# Fitting a helical minibinder to a Ribonuclease HI family protein

The site on this target, a Ribonuclease HI family protein from Candidatus Troglogloeales, poses a problem of mixed chemistry. Leucine, tyrosine and proline surfaces lie among asparagines, basic side chains and exposed backbone, spread largely over loops and helices. A binder has to cover the greasy parts without stranding the polar groups away from water or a hydrogen-bond partner.

Target sequence: MAKLSIYTDGASRNNPGEASIGVVIKNERAETIETLSEYLGIATNNVAEYTALIRALEEARKHRPQEIDFYLDSQLVVRQMTGEYKVKHPGIIPLVQKAQQLRRQWPEGAVRFHYIPRRENSEADALANEAIDKNTKRV

Starting minibinder, 73 residues: QSRRMTRREYERARRLYYESLRALRELRAAIAASSGPSSERAELDAEYDEMLRADIRLHGRKMLRYRLQLRAQ

Every structure and binding outcome here is computed, and none is measured.

In the starting model, binder helix 2 makes most of the contacts, running from target R79 past L76, Y85 and H89 to N15 and P16. Binder helix 1 meets the target loop at H89 and P90. Each variant is built on the running best and compared with it, and edits always refer to binder residues.

## 1. L44V/D55Y

With L44V/D55Y, both in helix 2, predicted binding is greatly reduced. Binder L44 originally nestles among target Q75, L76, R79 and Y85, while binder D55 hydrogen-bonds to target H89. The variant cannot be placed reliably. Valine may be too short or tyrosine too bulky, but the two effects cannot be separated.

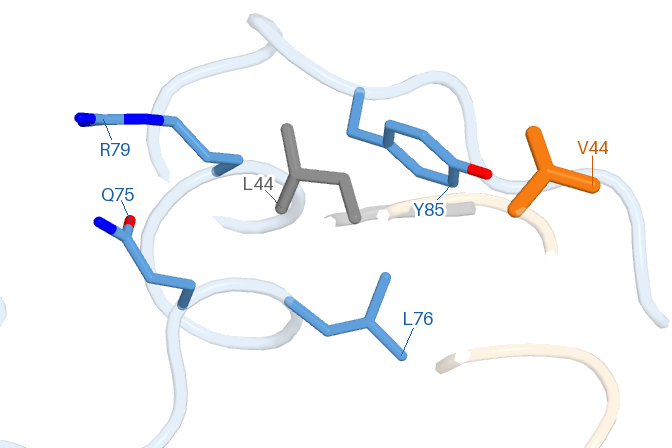
L44V overlaid on the earlier pose near target Q75, L76, R79 and Y85, with the old side chain gray, the new one orange and target residues blue. These views use one predicted model apiece and draw its polar contacts as dashes; the text goes by what most predictions agree on, which may be fewer bonds.

## 2. M51N

M51N, midway along helix 2, comes out far behind in the prediction. The methionine touches target N46, L76, H89 and I92, and with asparagine the binding mode becomes uncertain. A short amide probably leaves nonpolar surface uncovered, with nothing else in this variant to compensate.

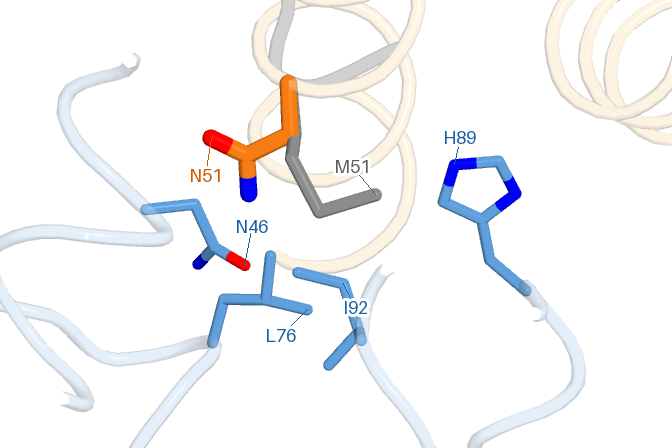
M51N overlaid on the earlier pose, with target N46, L76, H89 and I92.

## 3. D45V/E47W

The helix 2 pair D45V/E47W is predicted to impair binding severely. Binder D45 hydrogen-bonds to target Y85, and binder E47 to target S74 and the backbone of L76. Neither new side chain can accept such bonds, which may be why no dependable complex emerges, although either edit could dominate.

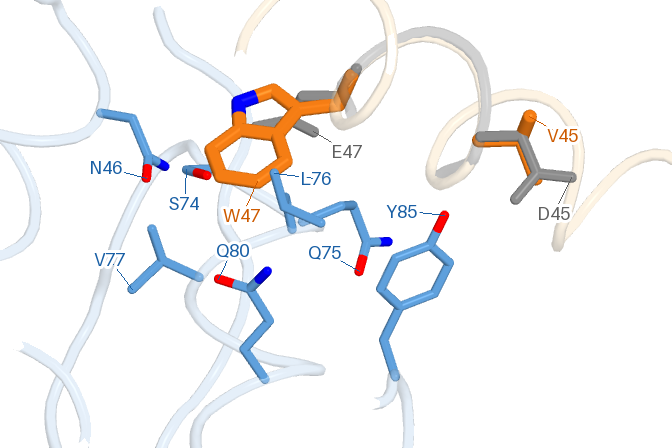
D45V/E47W on the earlier pose, around target S74, L76 and Y85.

## 4. Y48E

Predicted affinity decreases sharply with Y48E. In helix 2 of the starting design, the tyrosine lies against target L76 and Y85, and the glutamate variant has no trustworthy placement. With its present neighbours, the position seems to rely on the ring's packing.

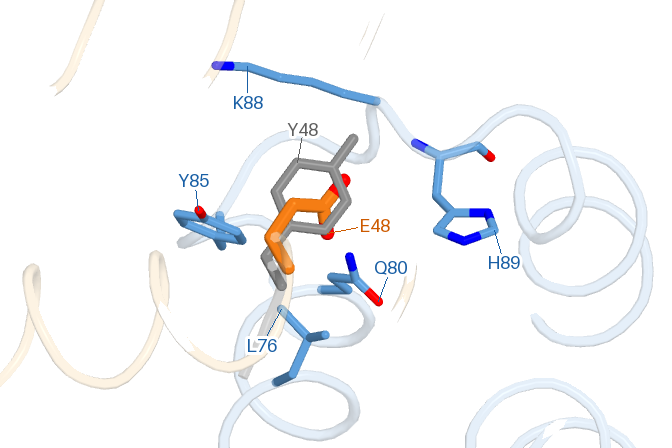
Y48E beside target L76, Q80, Y85, K88 and H89.

## 5. M51Q

M51Q comes out behind in the prediction. Glutamine is close to methionine in length but ends in a polar amide, presumably a poor substitute against target L76 and I92. The pose is too uncertain to assign new contacts.

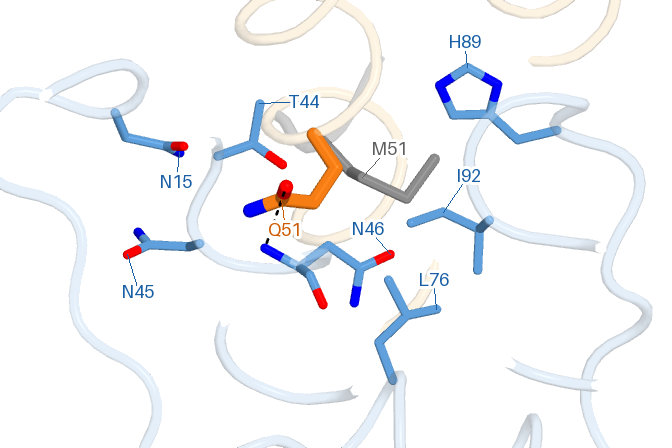
M51Q among target residues including N46, L76, H89 and I92.

## 6. D55K

The modelled interface deteriorates badly with D55K. The aspartate that hydrogen-bonds to target H89 gives way to a long cation, and the binder finds no convincing position. A positive charge may be unwelcome so close to the histidine and its nonpolar surroundings.

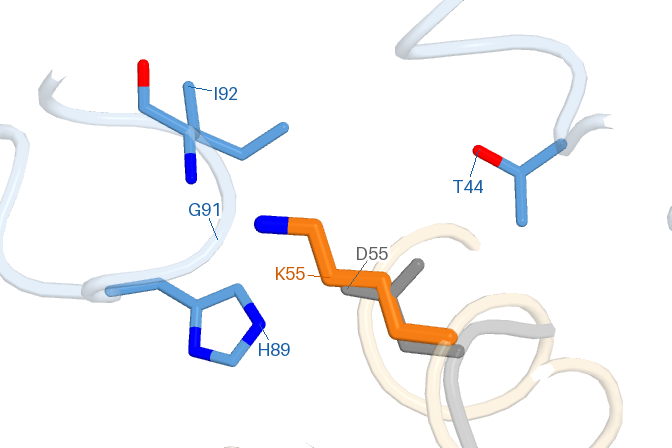
D55K superimposed on the earlier pose, with target T44, H89, G91 and I92.

## 7. L16V

L16V, in helix 1, is predicted to impair binding. Leucine rests on target P90, whereas valine meets target G91, and binder D55 gains some packing against target H89. The likely cost is poorer coverage of the proline ring.

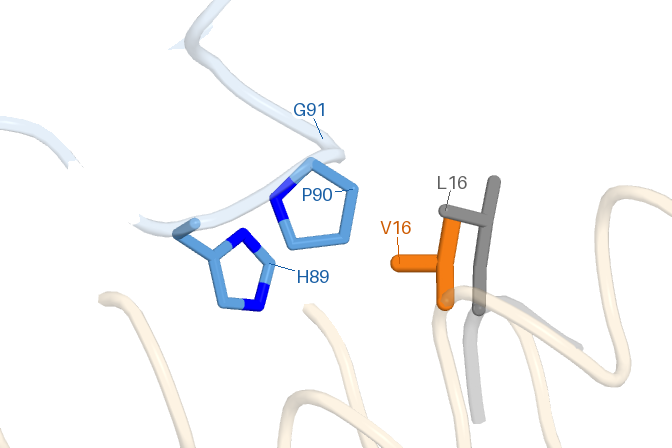
L16V next to target H89, P90 and G91.

## 8. E40W/M51H

For E40W/M51H, predicted binding is heavily reduced. The pair removes both the salt bridge from binder E40, on helix 2, to target R79 and the methionine lying against target L76, H89 and I92. Rigid rings may fit poorly where flexible chains sat, but without a reliable structure neither edit can be singled out.

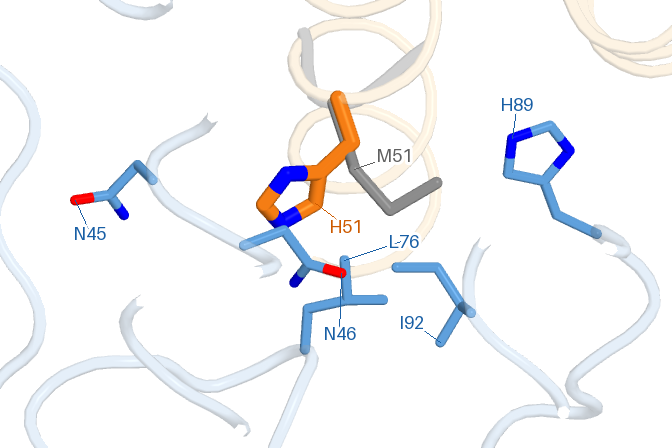
M51H on the earlier pose, near target N46, L76, H89 and I92.

## 9. S20T

Predicted affinity increases with S20T, in helix 1. Threonine keeps serine's hydrogen bond to target H89 and also presses against that residue. The extra methyl group plausibly adds contact without sacrificing the hydroxyl. This variant replaces the starting design as the running best.

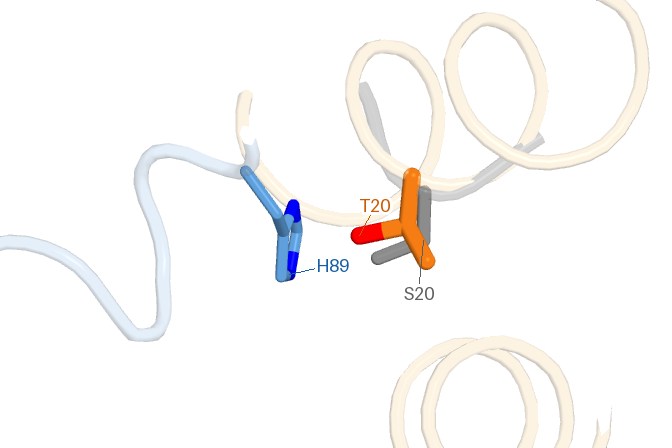
S20T beside target H89.

## 10. M51N/D55M

M51N/D55M comes out ahead in the prediction. Binder N51 stays against target N46 but gives up the old methionine's contacts with L76, H89 and I92. One helical turn along, binder M55 trades aspartate's hydrogen bond for packing against target H89 and I92.

In effect, the methionine moves. M51N alone fares poorly in variant 2, so the likely reading is that M55 takes over the nonpolar job and makes an amide acceptable at 51, though T20 is also present now. Both edits are carried forward.

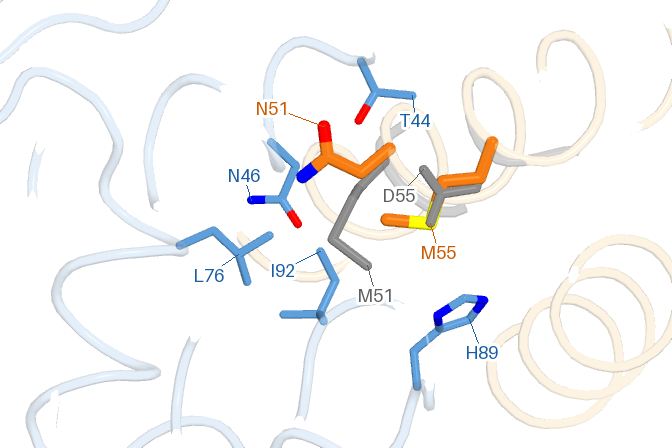
M51N/D55M with target T44, N46, L76, H89 and I92.

## 11. Y48E

With Y48E made on this running best, the modelled interface improves. Glutamate lies against target L76 and Y85, as tyrosine does. Elsewhere, binder N51 gains a hydrogen bond to target N46 and binder M55 reaches target T44, while binder T20 loses its bond and packing with target H89.

The same edit is very costly in variant 4, so its effect depends on the intervening changes. Perhaps the slimmer side chain lets the remodelled helix settle in a way that suits N51 and M55. The running best is now S20T/Y48E/M51N/D55M.

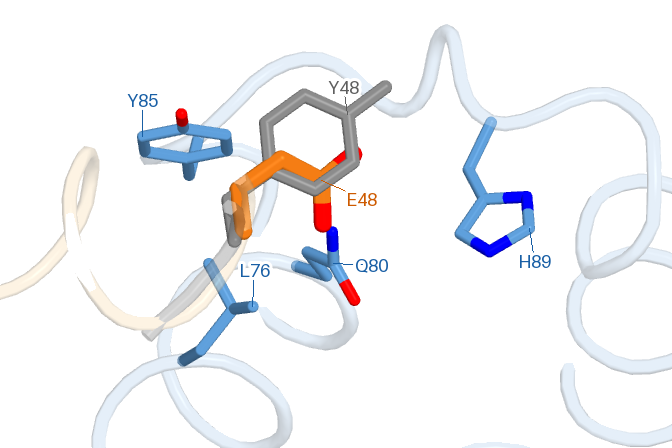
Y48E with target L76, Q80, Y85 and H89.

## 12. L58Y

L58Y, toward the far end of helix 2, leaves predicted binding essentially unchanged. Tyrosine keeps leucine's contacts with target P16 and T44 and extends to the strand residues I42 and A43. The contacts do not explain why the wider footprint brings no gain, and leucine stays.

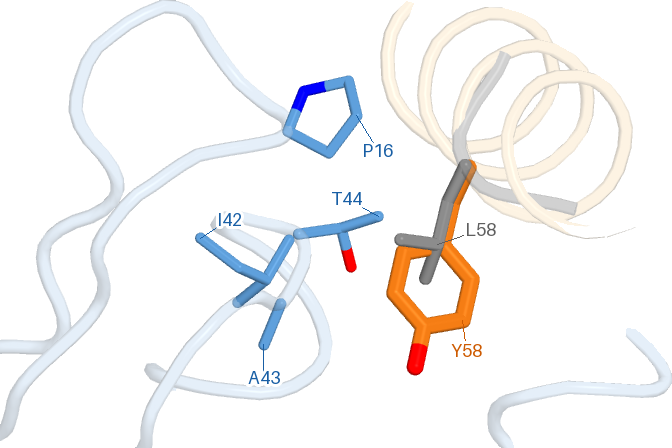
L58Y near target P16, I42, A43 and T44.

## 13. E48D/R57M

Predicted affinity decreases steeply with E48D/R57M, both in helix 2. Binder D48 still touches target L76 and Y85 and adds hydrogen bonds to Y85 and H89. Binder M57 remains on target P16 but lacks arginine's bond to the N15 backbone. Binder L44 also loses target L76, while binder L16 gains packing against target P90.

The lost backbone bond or a shift around the shorter aspartate could be responsible. Either way, new hydrogen bonds do not guarantee a better prediction.

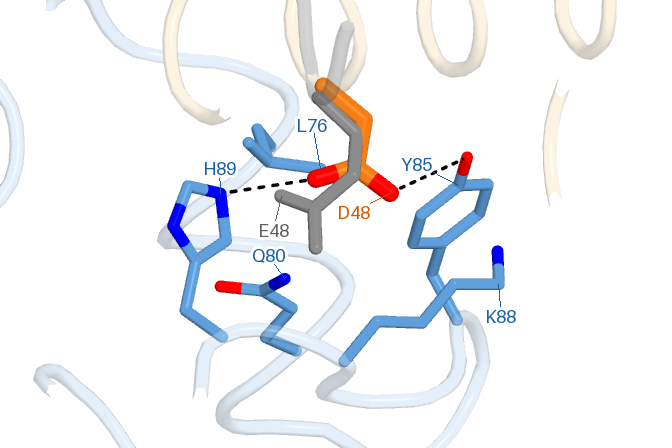
E48D among target L76, Q80, Y85, K88 and H89.

## 14. L27F/D45E

L27F/D45E comes out behind in the prediction. Position 27 in helix 1 only grazes target Y85 with either side chain, and binder E45 loses aspartate's hydrogen bond to that tyrosine. Binder R41 and E48 also lose their packing there, and binder E47 loses its bond to the target L76 backbone, although binder E50 gains one to target N15. The longer acid may unsettle the arrangement around Y85, but its effect is not isolated.

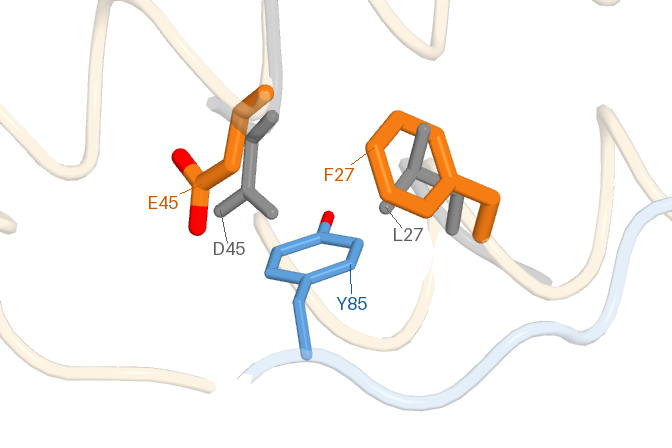
L27F/D45E around target Y85.

## 15. E40K/E47A

E40K/E47A finishes about level in the prediction. Binder K40 touches target R79, putting like charges together where there was a salt bridge. Binder A47 keeps contact with target L76 but drops the hydrogen bonds to its backbone and to S74.

The contacts would suggest a penalty. Possibly these polar interactions do little more than repay the cost of shedding water. Neither edit is kept.

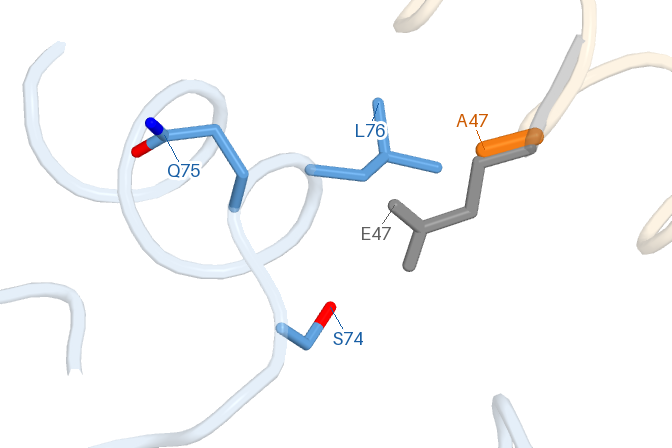
E47A beside target S74, Q75 and L76.

## 16. T20S/N51Q

Predicted binding is drastically reduced by T20S/N51Q. In the running best, binder T20 only brushes target H89 and P90, while binder N51 hydrogen-bonds to target N46. The variant yields no credible docking geometry. Glutamine may overshoot the spacing that suits asparagine, but serine is also the less favored residue in the comparison of variant 9, so both edits may contribute.

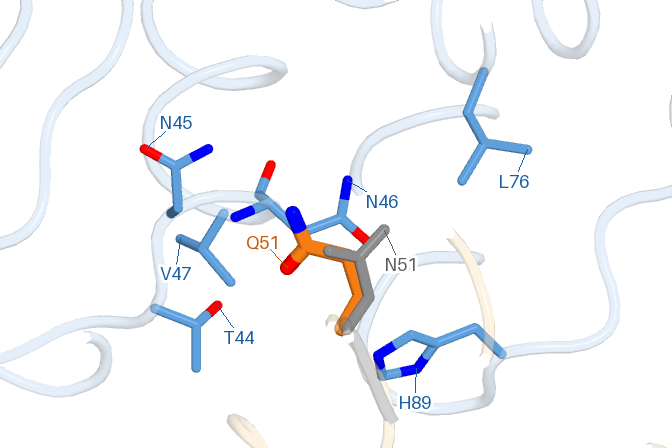
N51Q overlaid on the earlier pose, near target T44, N46, L76 and H89.

## 17. E19T

With E19T, in helix 1, predicted affinity holds roughly steady. Both side chains lean on target P90, which suggests that this contact needs neither glutamate's charge nor its length. The running best keeps E19.

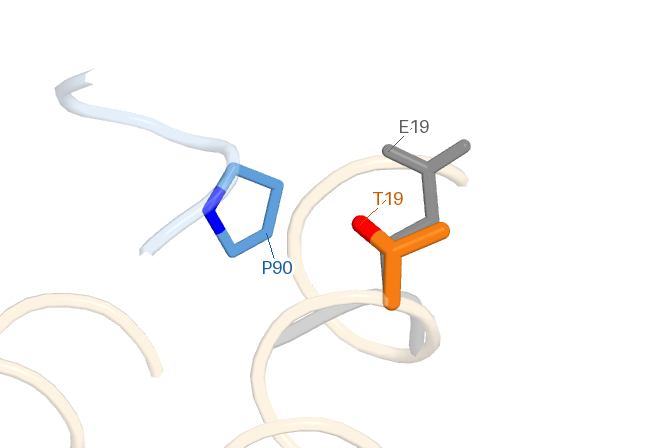
E19T next to target P90.

## 18. R57H

R57H is predicted to impair binding. Histidine preserves the contact with target P16 but loses the hydrogen bond to the N15 backbone. Arginine's long reach probably lets it lie along the proline and still donate to a backbone carbonyl, a reading that also fits R57M in variant 13.

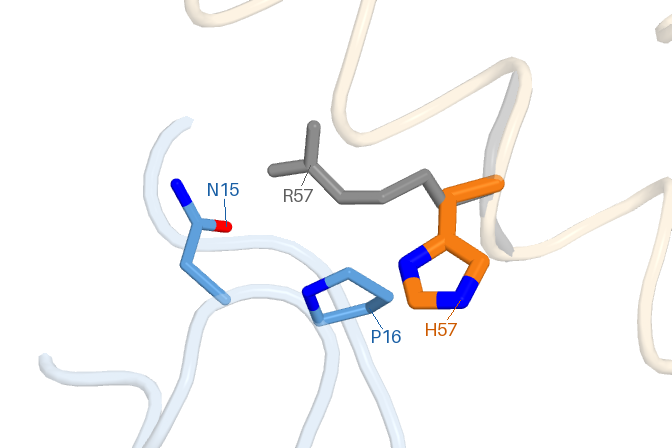
R57H with target N15 and P16.

## 19. L16E/R57H

The modelled interface deteriorates greatly with L16E/R57H. Binder H57 again touches target P16 without bonding to N15. Binder L16 has only glancing contact with target P90 and G91, and E16 makes no consistent contact. The drop exceeds that of R57H alone, suggesting that leucine matters at 16, though such light contact does not explain why.

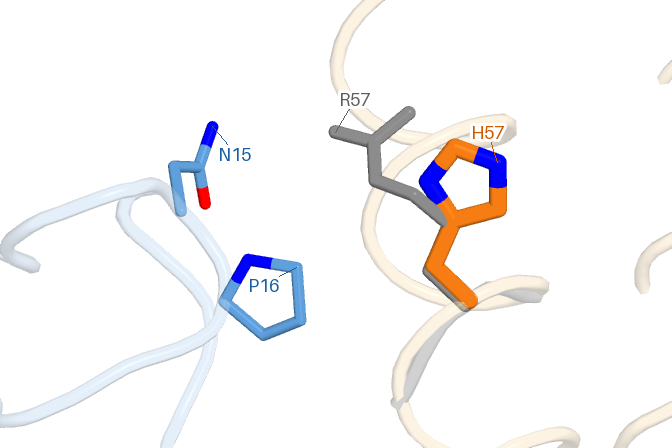
R57H from L16E/R57H, beside target N15 and P16.

## What this target wants from a binder

The overall best is variant 11, carrying S20T/Y48E/M51N/D55M. It comes out far ahead of the starting design in the prediction, and its interface is modelled with confidence.

Final sequence: QSRRMTRREYERARRLYYETLRALRELRAAIAASSGPSSERAELDAEEDENLRAMIRLHGRKMLRYRLQLRAQ

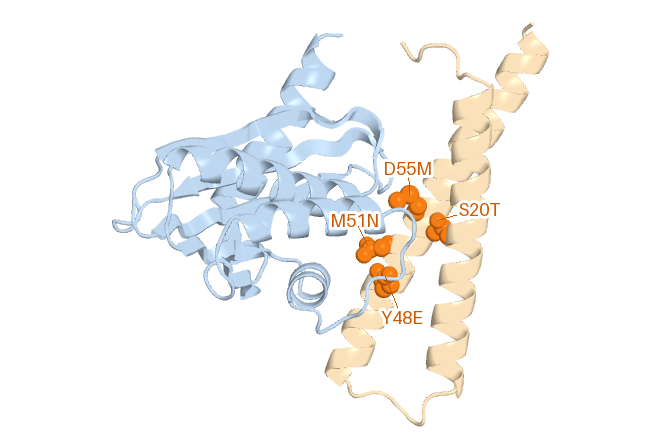
The final complex, with the target pale blue, the binder pale orange and the side chains that differ from the start as orange spheres.

The predictions favor an interface carried by helix 2, with its central positions chosen together. They prefer a short amide at 51 to bond with target N46, paired with a flexible nonpolar chain at 55 that covers target T44, H89 and G91. Glutamate at 48 is favored over tyrosine only in the background containing that pair and T20. Polar residues at 51 without M55 fare poorly, as does lysine at 55.

On one side, the favored design keeps binder L44 against target L76 and Y85 and a short acid at 45 bonded to Y85, although both positions are tested only in paired edits. On the other, it keeps a long donor, binder R57, reaching the target N15 backbone, while binder R61 bonds to the backbone of target P16. On helix 1, the predictions favor leucine at 16 and threonine at 20, even though both end up with little direct contact.

There appears to be more latitude at binder positions 19 and 58, and E40K/E47A is tolerated as a pair. The changes to avoid, on these predictions, are those that uncover the nonpolar surface around target H89, loosen the contacts around Y85, or give up the backbone bond at N15.